Substitutions in a minibinder against a Sphingomonadales thioesterase domain-containing protein

The target, a thioesterase domain-containing protein from Sphingomonadales: MFDSRLEITAPGRARIVFHTGEKFHHAAGATHGTLYFKMLDDAAFYAANSLVSDRFLLTTGFNLHFTKPVRTGRVIAEGQWISGKRRIFVAEAHLVDEEGEEIGRGTGTFMRSHIALSGLDGYRQPE

The starting design, a 90-residue minibinder: SLNMTEEELAAELRRLARKMVKVFEKNGFKVLSYSVDVDFGANSVSVTFEFVDTEDPDDDDVYVATVSAPAEYADVLLEIVKMFADLADQ

This is the structural model for those sequences.
Amino acid sequence: MFDSRLEITAPGRARIVFHTGEKFHHAAGATHGTLYFKMLDDAAFYAANSLVSDRFLLTTGFNLHFTKPVRTGRVIAEGQWISGKRRIFVAEAHLVDEEGEEIGRGTGTFMRSHIALSGLDGYRQPE
Amino acid sequence: SLNMTEEELAAELRRLARKMVKVFEKNGFKVLSYSVDVDFGANSVSVTFEFVDTEDPDDDDVYVATVSAPAEYADVLLEIVKMFADLADQ
């Protein structure tokens, strides 16, 4: 698992720092894009979920764009809630490298689930 | 890289989309339609759902959710759709 730290930086905004090292190098050879999708989805999810106090959100859609190849190092995912009604929400995220240049971005659509957050502590925690 | 033709990928994505419909339904949404668009020439792969909220009588909107990626990342998109579809089994 990647070493990561999650912070809710404001209502509807999340920041996750990922440290990519030797372990990331091995993963990138097989599923590079899937790992970055997970980073983007988590950042957007936590941004949206920070505004939803009583229900677990589920990702129902995600549009992916990668803008440059990733090199080893620290990667930061920043997520932001964009809009929503009672049960459907949109949030976005982007990834930046150590130089502050964007690696990728995405927009996620989330639905409110019937699963109460209080019953699922720890679900979707960064590991 | 993905070792599938456009037709093979589209068929698998449709199979997974049918499972995703169950996830929507378990959570109080109704899927009105879904589509799969696989076009390697246009560098695009997507699965799109049109759906409505059946639990909010004041919400008449039709919503659209899309999972999409450039075709060169079709393997990533397939993994994403599998992750969403697997929620149907929970």
């Amino acid at each position: 698992m990647f070493d990561s730290r999650l912070e809710i930086t404001a209502p509807g905004r999340a920041r996750i720092v990922f440290h990519t090292g030797e372990k990331f190098h091995h993963a990138a050879g097989a599923t590079h894009g899937t790992l970055y999708f997970k980073m983007l989805d988590d950042a957007a999810f936590y941004a949206a979920n920070s505004l939803v106090s009583d229900r677990f959100l589920l990702t129902t859609g995600f549009n992916l764009h990668f803008t440059k190849p990733v090199r080893t190092g620290r990667v930061i995912a920043e997520g932001q809630w964009i809009s929503g009604k009672r049960r459907i929400f949109v949030a976005e995220a982007h990834l930046v490298d150590e130089e502050g240049e964007e690696i990728g971005r995405g927009t996620g659509t989330f639905m409110r689930s019937h699963i109460a957050l209080s019953g699922l502590d720890g679900y979707r925690q960064p590991e | 890289s993905l070792n599938m033709t456009e037709e093979e990928l589209a068929a698998e994505l449709r199979r997974l989309a049918r499972k995703m419909v169950k996830v929507f339904e378990k959570n109080g949404f109704k899927v009105l339609s879904y589509s799969v668009d696989v076009d390697f020439g246009a560098n695009s792969v997507s699965v799109t759902f049109e759906f409505v909220d059946t639990e909010d009588p004041d919400d008449d909107d039709v919503y659209v959710a899309t999972v999409s990626a450039p075709a060169e990342y079709a393997d990533v998109l397939l993994e994403i759709v599998k992750m969403f579809a697997d929620l149907a089994d929970q």

The site centers on the target strand from L58 to F66, which pairs with the binder's third strand. The binder's second helix lies against target G33 and F37, its first helix meets target T60 and M111, and its acidic residues face target K85, R86 and R87. All structures and effects here are predicted by a model, not measured, and may differ from real binding. Each variant is compared with the working design, the best so far, and residues belong to the binder unless labelled as the target's.

I80F replaces a second-helix isoleucine that rests on target F37. In our computational screen, it is predicted to leave binding about unchanged. The phenylalanine keeps that contact and reaches target D41, while V76 gains target T34 and F37 and M83 loses target F37. The extra bulk seems to redistribute packing without improving it, and I80 stays.

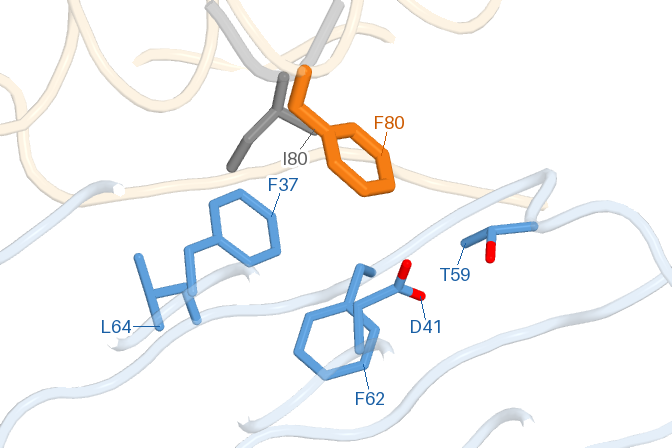
I80F with target F37, D41, T59, F62 and L64; in close-ups the old side chain is gray, the new one orange and the target's residues blue. The close-ups each come from a single predicted structure, whose polar contacts are dashed; some don't hold up in repeat predictions, and the text doesn't count them.

D53R changes a second-strand aspartate that lies against target R87 and forms a salt bridge with it. With this substitution, predicted affinity falls sharply. The model cannot place the variant reliably, so its contacts are unknown. Putting one arginine opposite another likely turns attraction into repulsion, and D53 is retained.

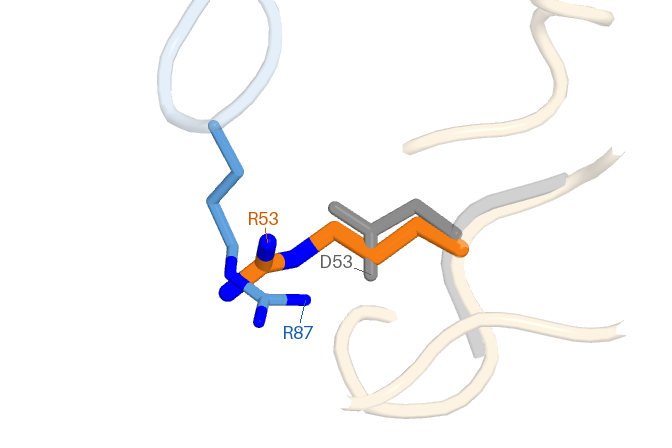
D53R beside target R87, with the variant laid onto the earlier design's pose.

T66R alters a third-strand threonine whose backbone hydrogen-bonds to that of target F62. Following the change, the modelled complex shows much the same binding. Arginine preserves the backbone bond and adds no contact, which may be why it makes little difference. It is not adopted.

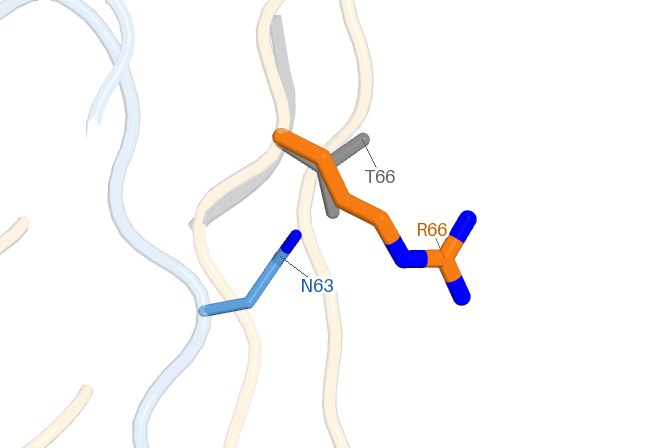
T66R next to target N63.

F51S removes a second-strand ring that sits against target I88. This binder is expected to hold the target about as tightly as the working design. Serine has no lasting target contact, E55 packs less on target R87 and A65 leaves target T109, while the K26 backbone gains a hydrogen bond to target H114. F29 and Y63 also cover target I88, perhaps making the ring dispensable. The working design keeps F51.

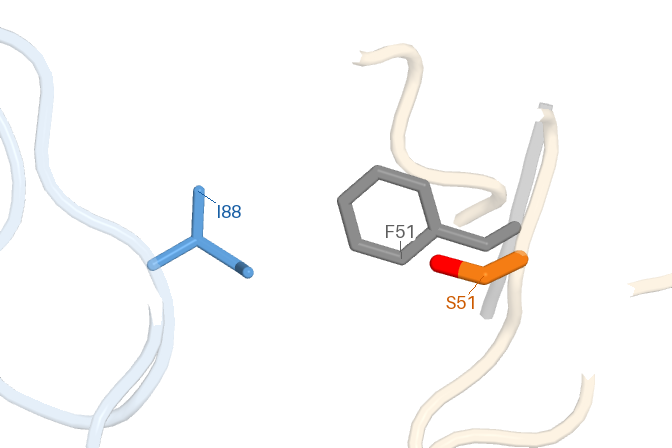
F51S next to target I88.

T66S trims a methyl group from the threonine paired with target F62. Assessed for binding, the variant is predicted to be stronger than the working design. Serine keeps the backbone bond and adds a hydrogen bond to target N63, although V67 loses its packing on target G61. Without the methyl, the hydroxyl may turn more freely toward the asparagine. T66S is carried forward.

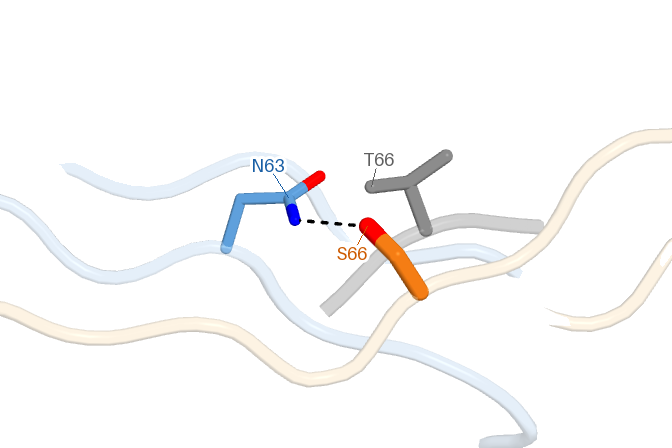
T66S next to target N63.

F24Y adds a hydroxyl to a first-helix ring that, in the working design, leans on target T60. The screen predicts that it strengthens binding. Tyrosine covers both target T60 and M111, and F84 also comes to touch target T60. A ring with a polar tip plausibly suits a patch that is partly threonine and partly methionine. F24Y joins the working design.

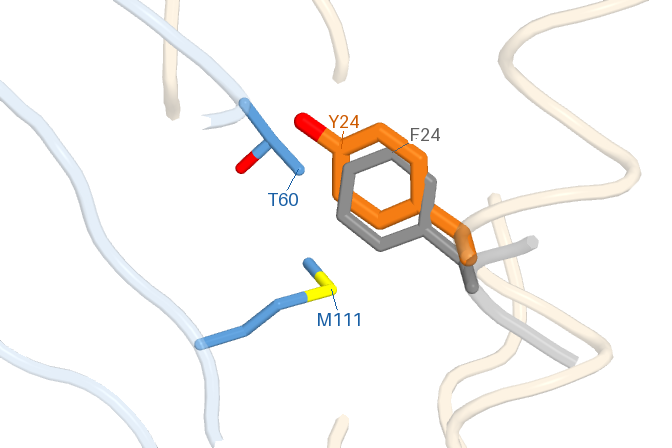
F24Y with target T60 and M111.

S66K replaces the serine that bonds to the backbone of target F62 and to target N63. In this case, affinity is expected to drop steeply. The backbone pairing survives, but the bond to target N63 does not. That loss probably contributes, yet the contacts do not explain the size of the drop, since arginine also lacked the bond and merely matched threonine. S66 stays.

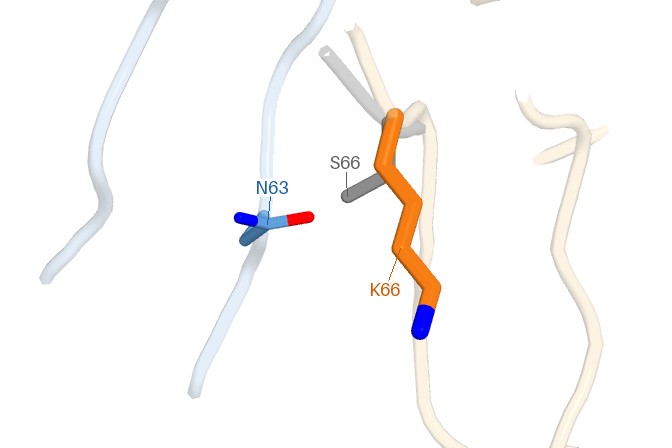
S66K next to target N63.

S66T restores the original threonine in place of that serine, the partner of target F62 and N63. The resulting complex shows impaired binding in the model. Again the backbone bond remains and the bond to target N63 disappears, and M83 also slips off target F37. This mirrors T66S and supports the inference that serine's extra hydrogen bond is useful, so serine is kept.

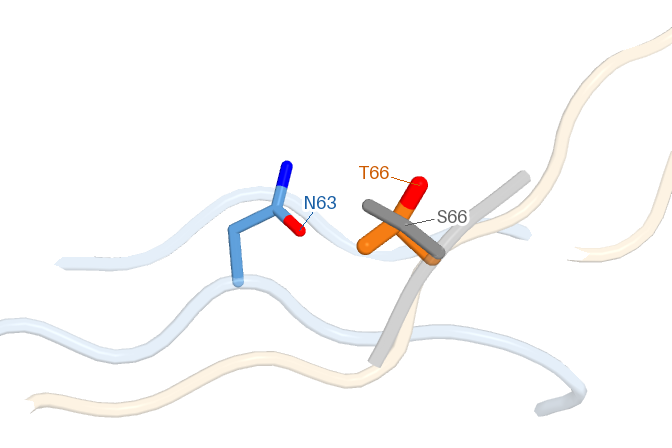
S66T next to target N63.

L13F+V67W changes a first-helix leucine with no consistent target contact and a third-strand valine that only grazes target T60, G61 and F62. This binder is predicted to grip the target more tightly. F13 remains out of contact, whereas W67 spreads across target T59 through F62 and hydrogen-bonds to the backbone of target T60. N27 gains a bond to the backbone of target I115, M83 trades target F37 for Y123, and F84 trades target T60 for L58.

Glycine has no side chain, so target G61 plausibly leaves room for a broad indole. F13 could also help by altering the binder's own packing, and because neither substitution is tried alone, neither can take the credit. Both are carried forward.

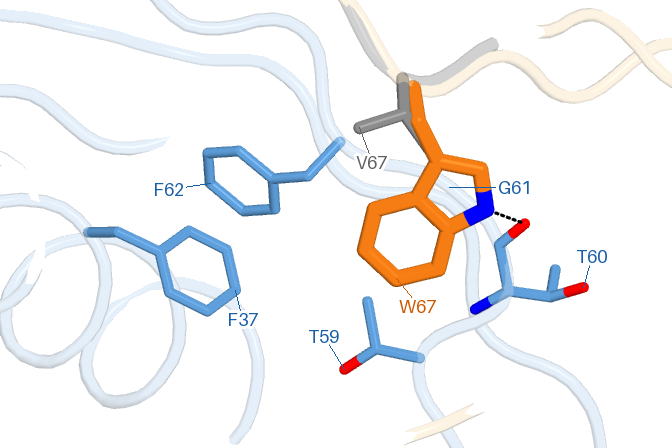
V67W with target F37, T59, T60, G61 and F62.

I80A shortens the isoleucine lying on target F37. The variant's computed binding is about as strong as the working design's. Alanine still touches that ring, V76 joins it, F84 regains target T60 and D59 forms a salt bridge with target K85. Against this, M83 and F84 lose target Y123, and N27 loses its bond to target I115. The shifts may offset one another, and I80 remains.

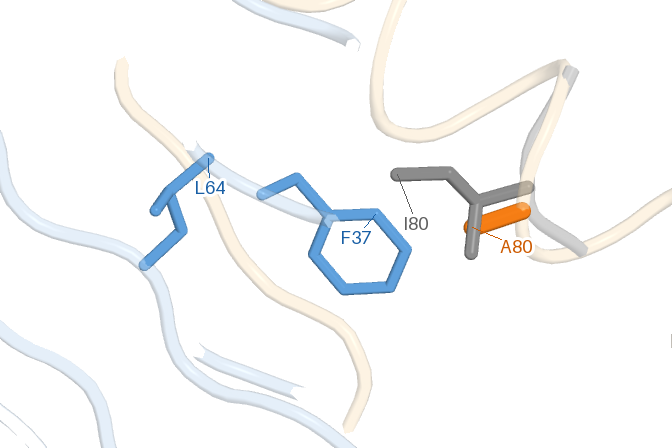
I80A with target F37 and L64.

F84L replaces a second-helix phenylalanine nestled among target F37, L58, T59, L120 and Y123. Our screen predicts weaker binding. Leucine reaches only target T59, and a new salt bridge from D59 to target K85 apparently fails to compensate. This largely hydrophobic pocket seems to need the reach of a ring, so F84 is retained.

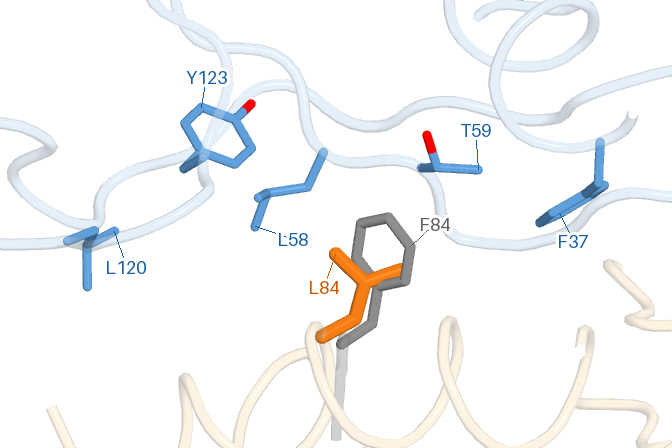
F84L with target F37, L58, T59, L120 and Y123.

Y73M swaps a loop tyrosine that rests against target F66. After this substitution, predicted affinity stays roughly where it was. Methionine keeps the contact, though N27 loses its bond to target I115 and M83 leaves target Y123. A flexible nonpolar chain appears able to stand in for the ring, but the working design keeps Y73.

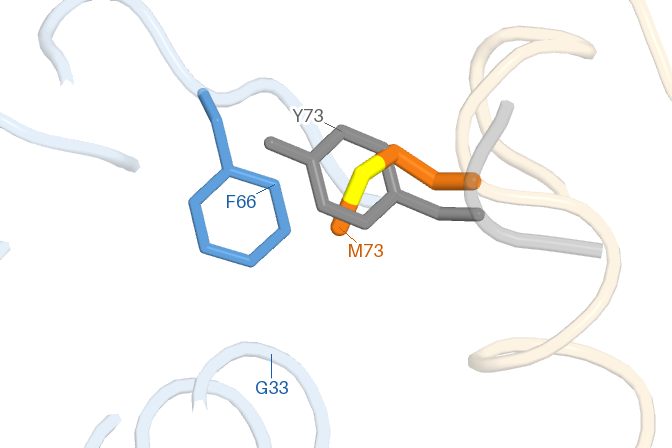
Y73M with target G33 and F66.

Y73N+V76N changes both the tyrosine on target F66 and a second-helix valine on target G33 and T34. With the pair, the modelled complex shows poorer binding. The asparagines keep those contacts, N76 adds a hydrogen bond to target T34, and L77 reaches target F37. However, W67 loses target F62, and both N27 and L87 lose their contacts with target I115. Burying amides against a mostly nonpolar surface may cost more than one hydrogen bond repays, though the effect cannot be assigned to either position. Neither is kept.

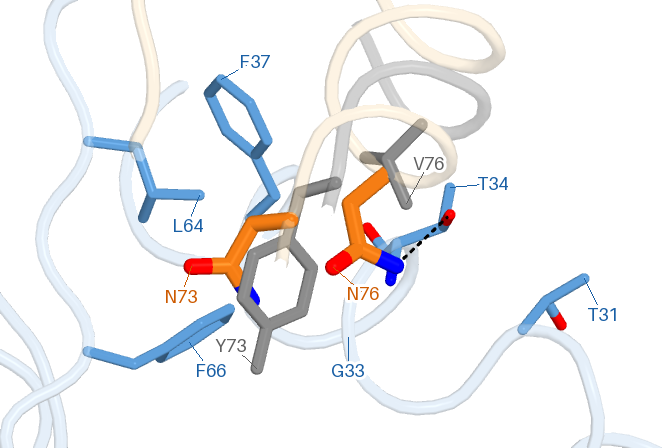
Y73N+V76N with target T31, G33, T34, F37, L64 and F66.

E79D shortens a second-helix glutamate that hydrogen-bonds to target T34. This binder is expected to bind about as tightly as before. Aspartate only brushes target A30 and T34, which suggests that the lost bond contributes little. E79 stays.

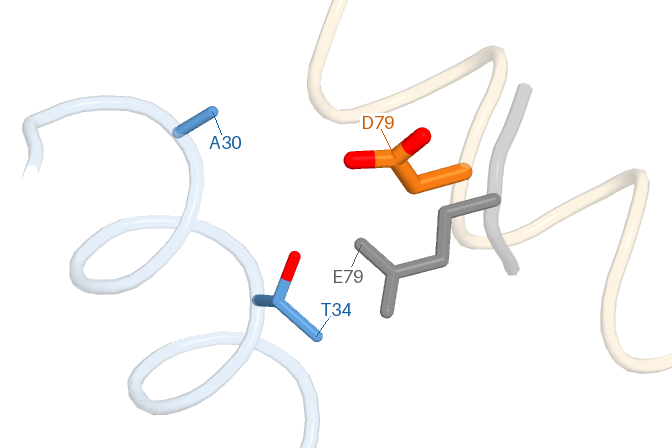
E79D with target A30 and T34.

Y73M+I80A combines substitutions at the residues touching target F66 and F37, respectively. The variant is predicted to bind roughly as strongly as the working design. Both contacts persist and M73 adds target G33. As with I80A alone, D59 pairs with target K85, V76 meets target F37 and F84 exchanges target Y123 for T60. E79 loses its bond to target T34, and L87 leaves target I115. Gains and losses again seem to balance, and the pair is not adopted.

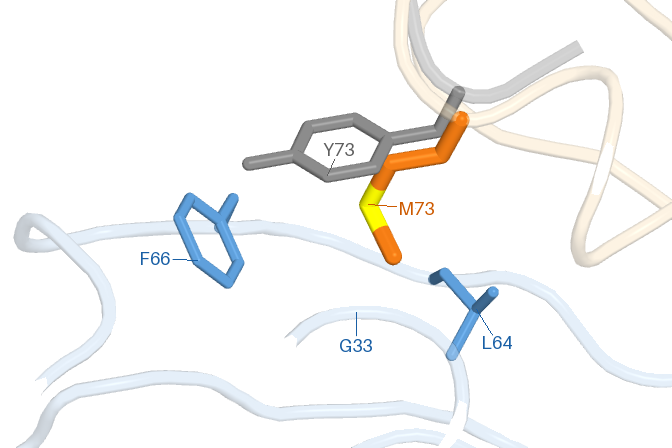
Y73M with target G33, L64 and F66.

E50V+S66T changes a second-strand glutamate with no regular target contact and the serine bonded to target F62 and N63. In the screen, predicted binding is essentially unchanged. V50 makes no stable contact either, T66 keeps only the backbone bond, and the D58 backbone gains a hydrogen bond to target R86. S66T alone lowered predicted binding earlier, so strand-favoring valine may be compensating, or the intervening L13F+V67W may make serine less important. Neither substitution is carried forward.

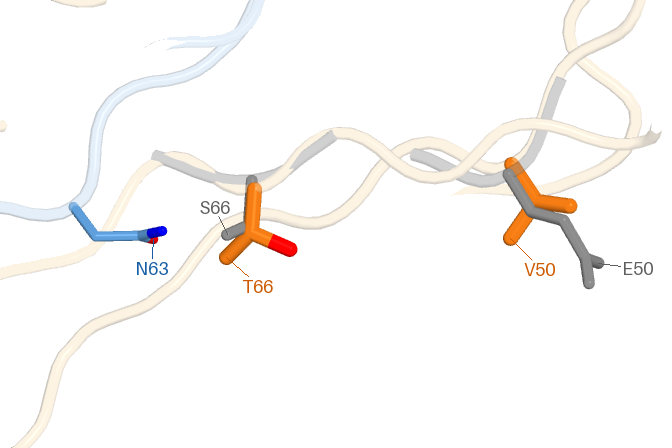
E50V+S66T with target N63.

The best design overall carries L13F+F24Y+T66S+V67W: SLNMTEEELAAEFRRLARKMVKVYEKNGFKVLSYSVDVDFGANSVSVTFEFVDTEDPDDDDVYVASWSAPAEYADVLLEIVKMFADLADQ

It is predicted to bind far better than the starting design, with a confidently modelled interface. In this structure, Y24 also hydrogen-bonds to target T60 and its backbone.

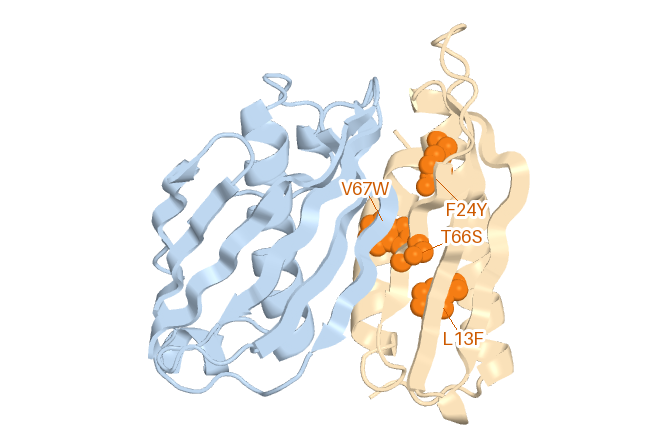
The whole final complex, with the target pale blue, the binder pale orange and the side chains that differ from the start as orange spheres.

Against this target, the predictions favor backbone pairing from binder positions 66 and 68 to target F62 and L64, with a small serine at 66 to reach target N63. They favor aromatics around that pairing: tyrosine at 24 against target T60 and M111, phenylalanine at 84 in the pocket by target L58, L120 and Y123, and tryptophan at 67 over target G61, supported only in combination with F13. They also favor an acid at 53 opposite target R87.

The predictions argue against arginine at 53, lysine at 66, leucine at 84 and asparagines at 73 and 76 together. They are more tolerant elsewhere, accepting serine at 51, methionine at 73, aspartate at 79 and either small or large nonpolar side chains at 80.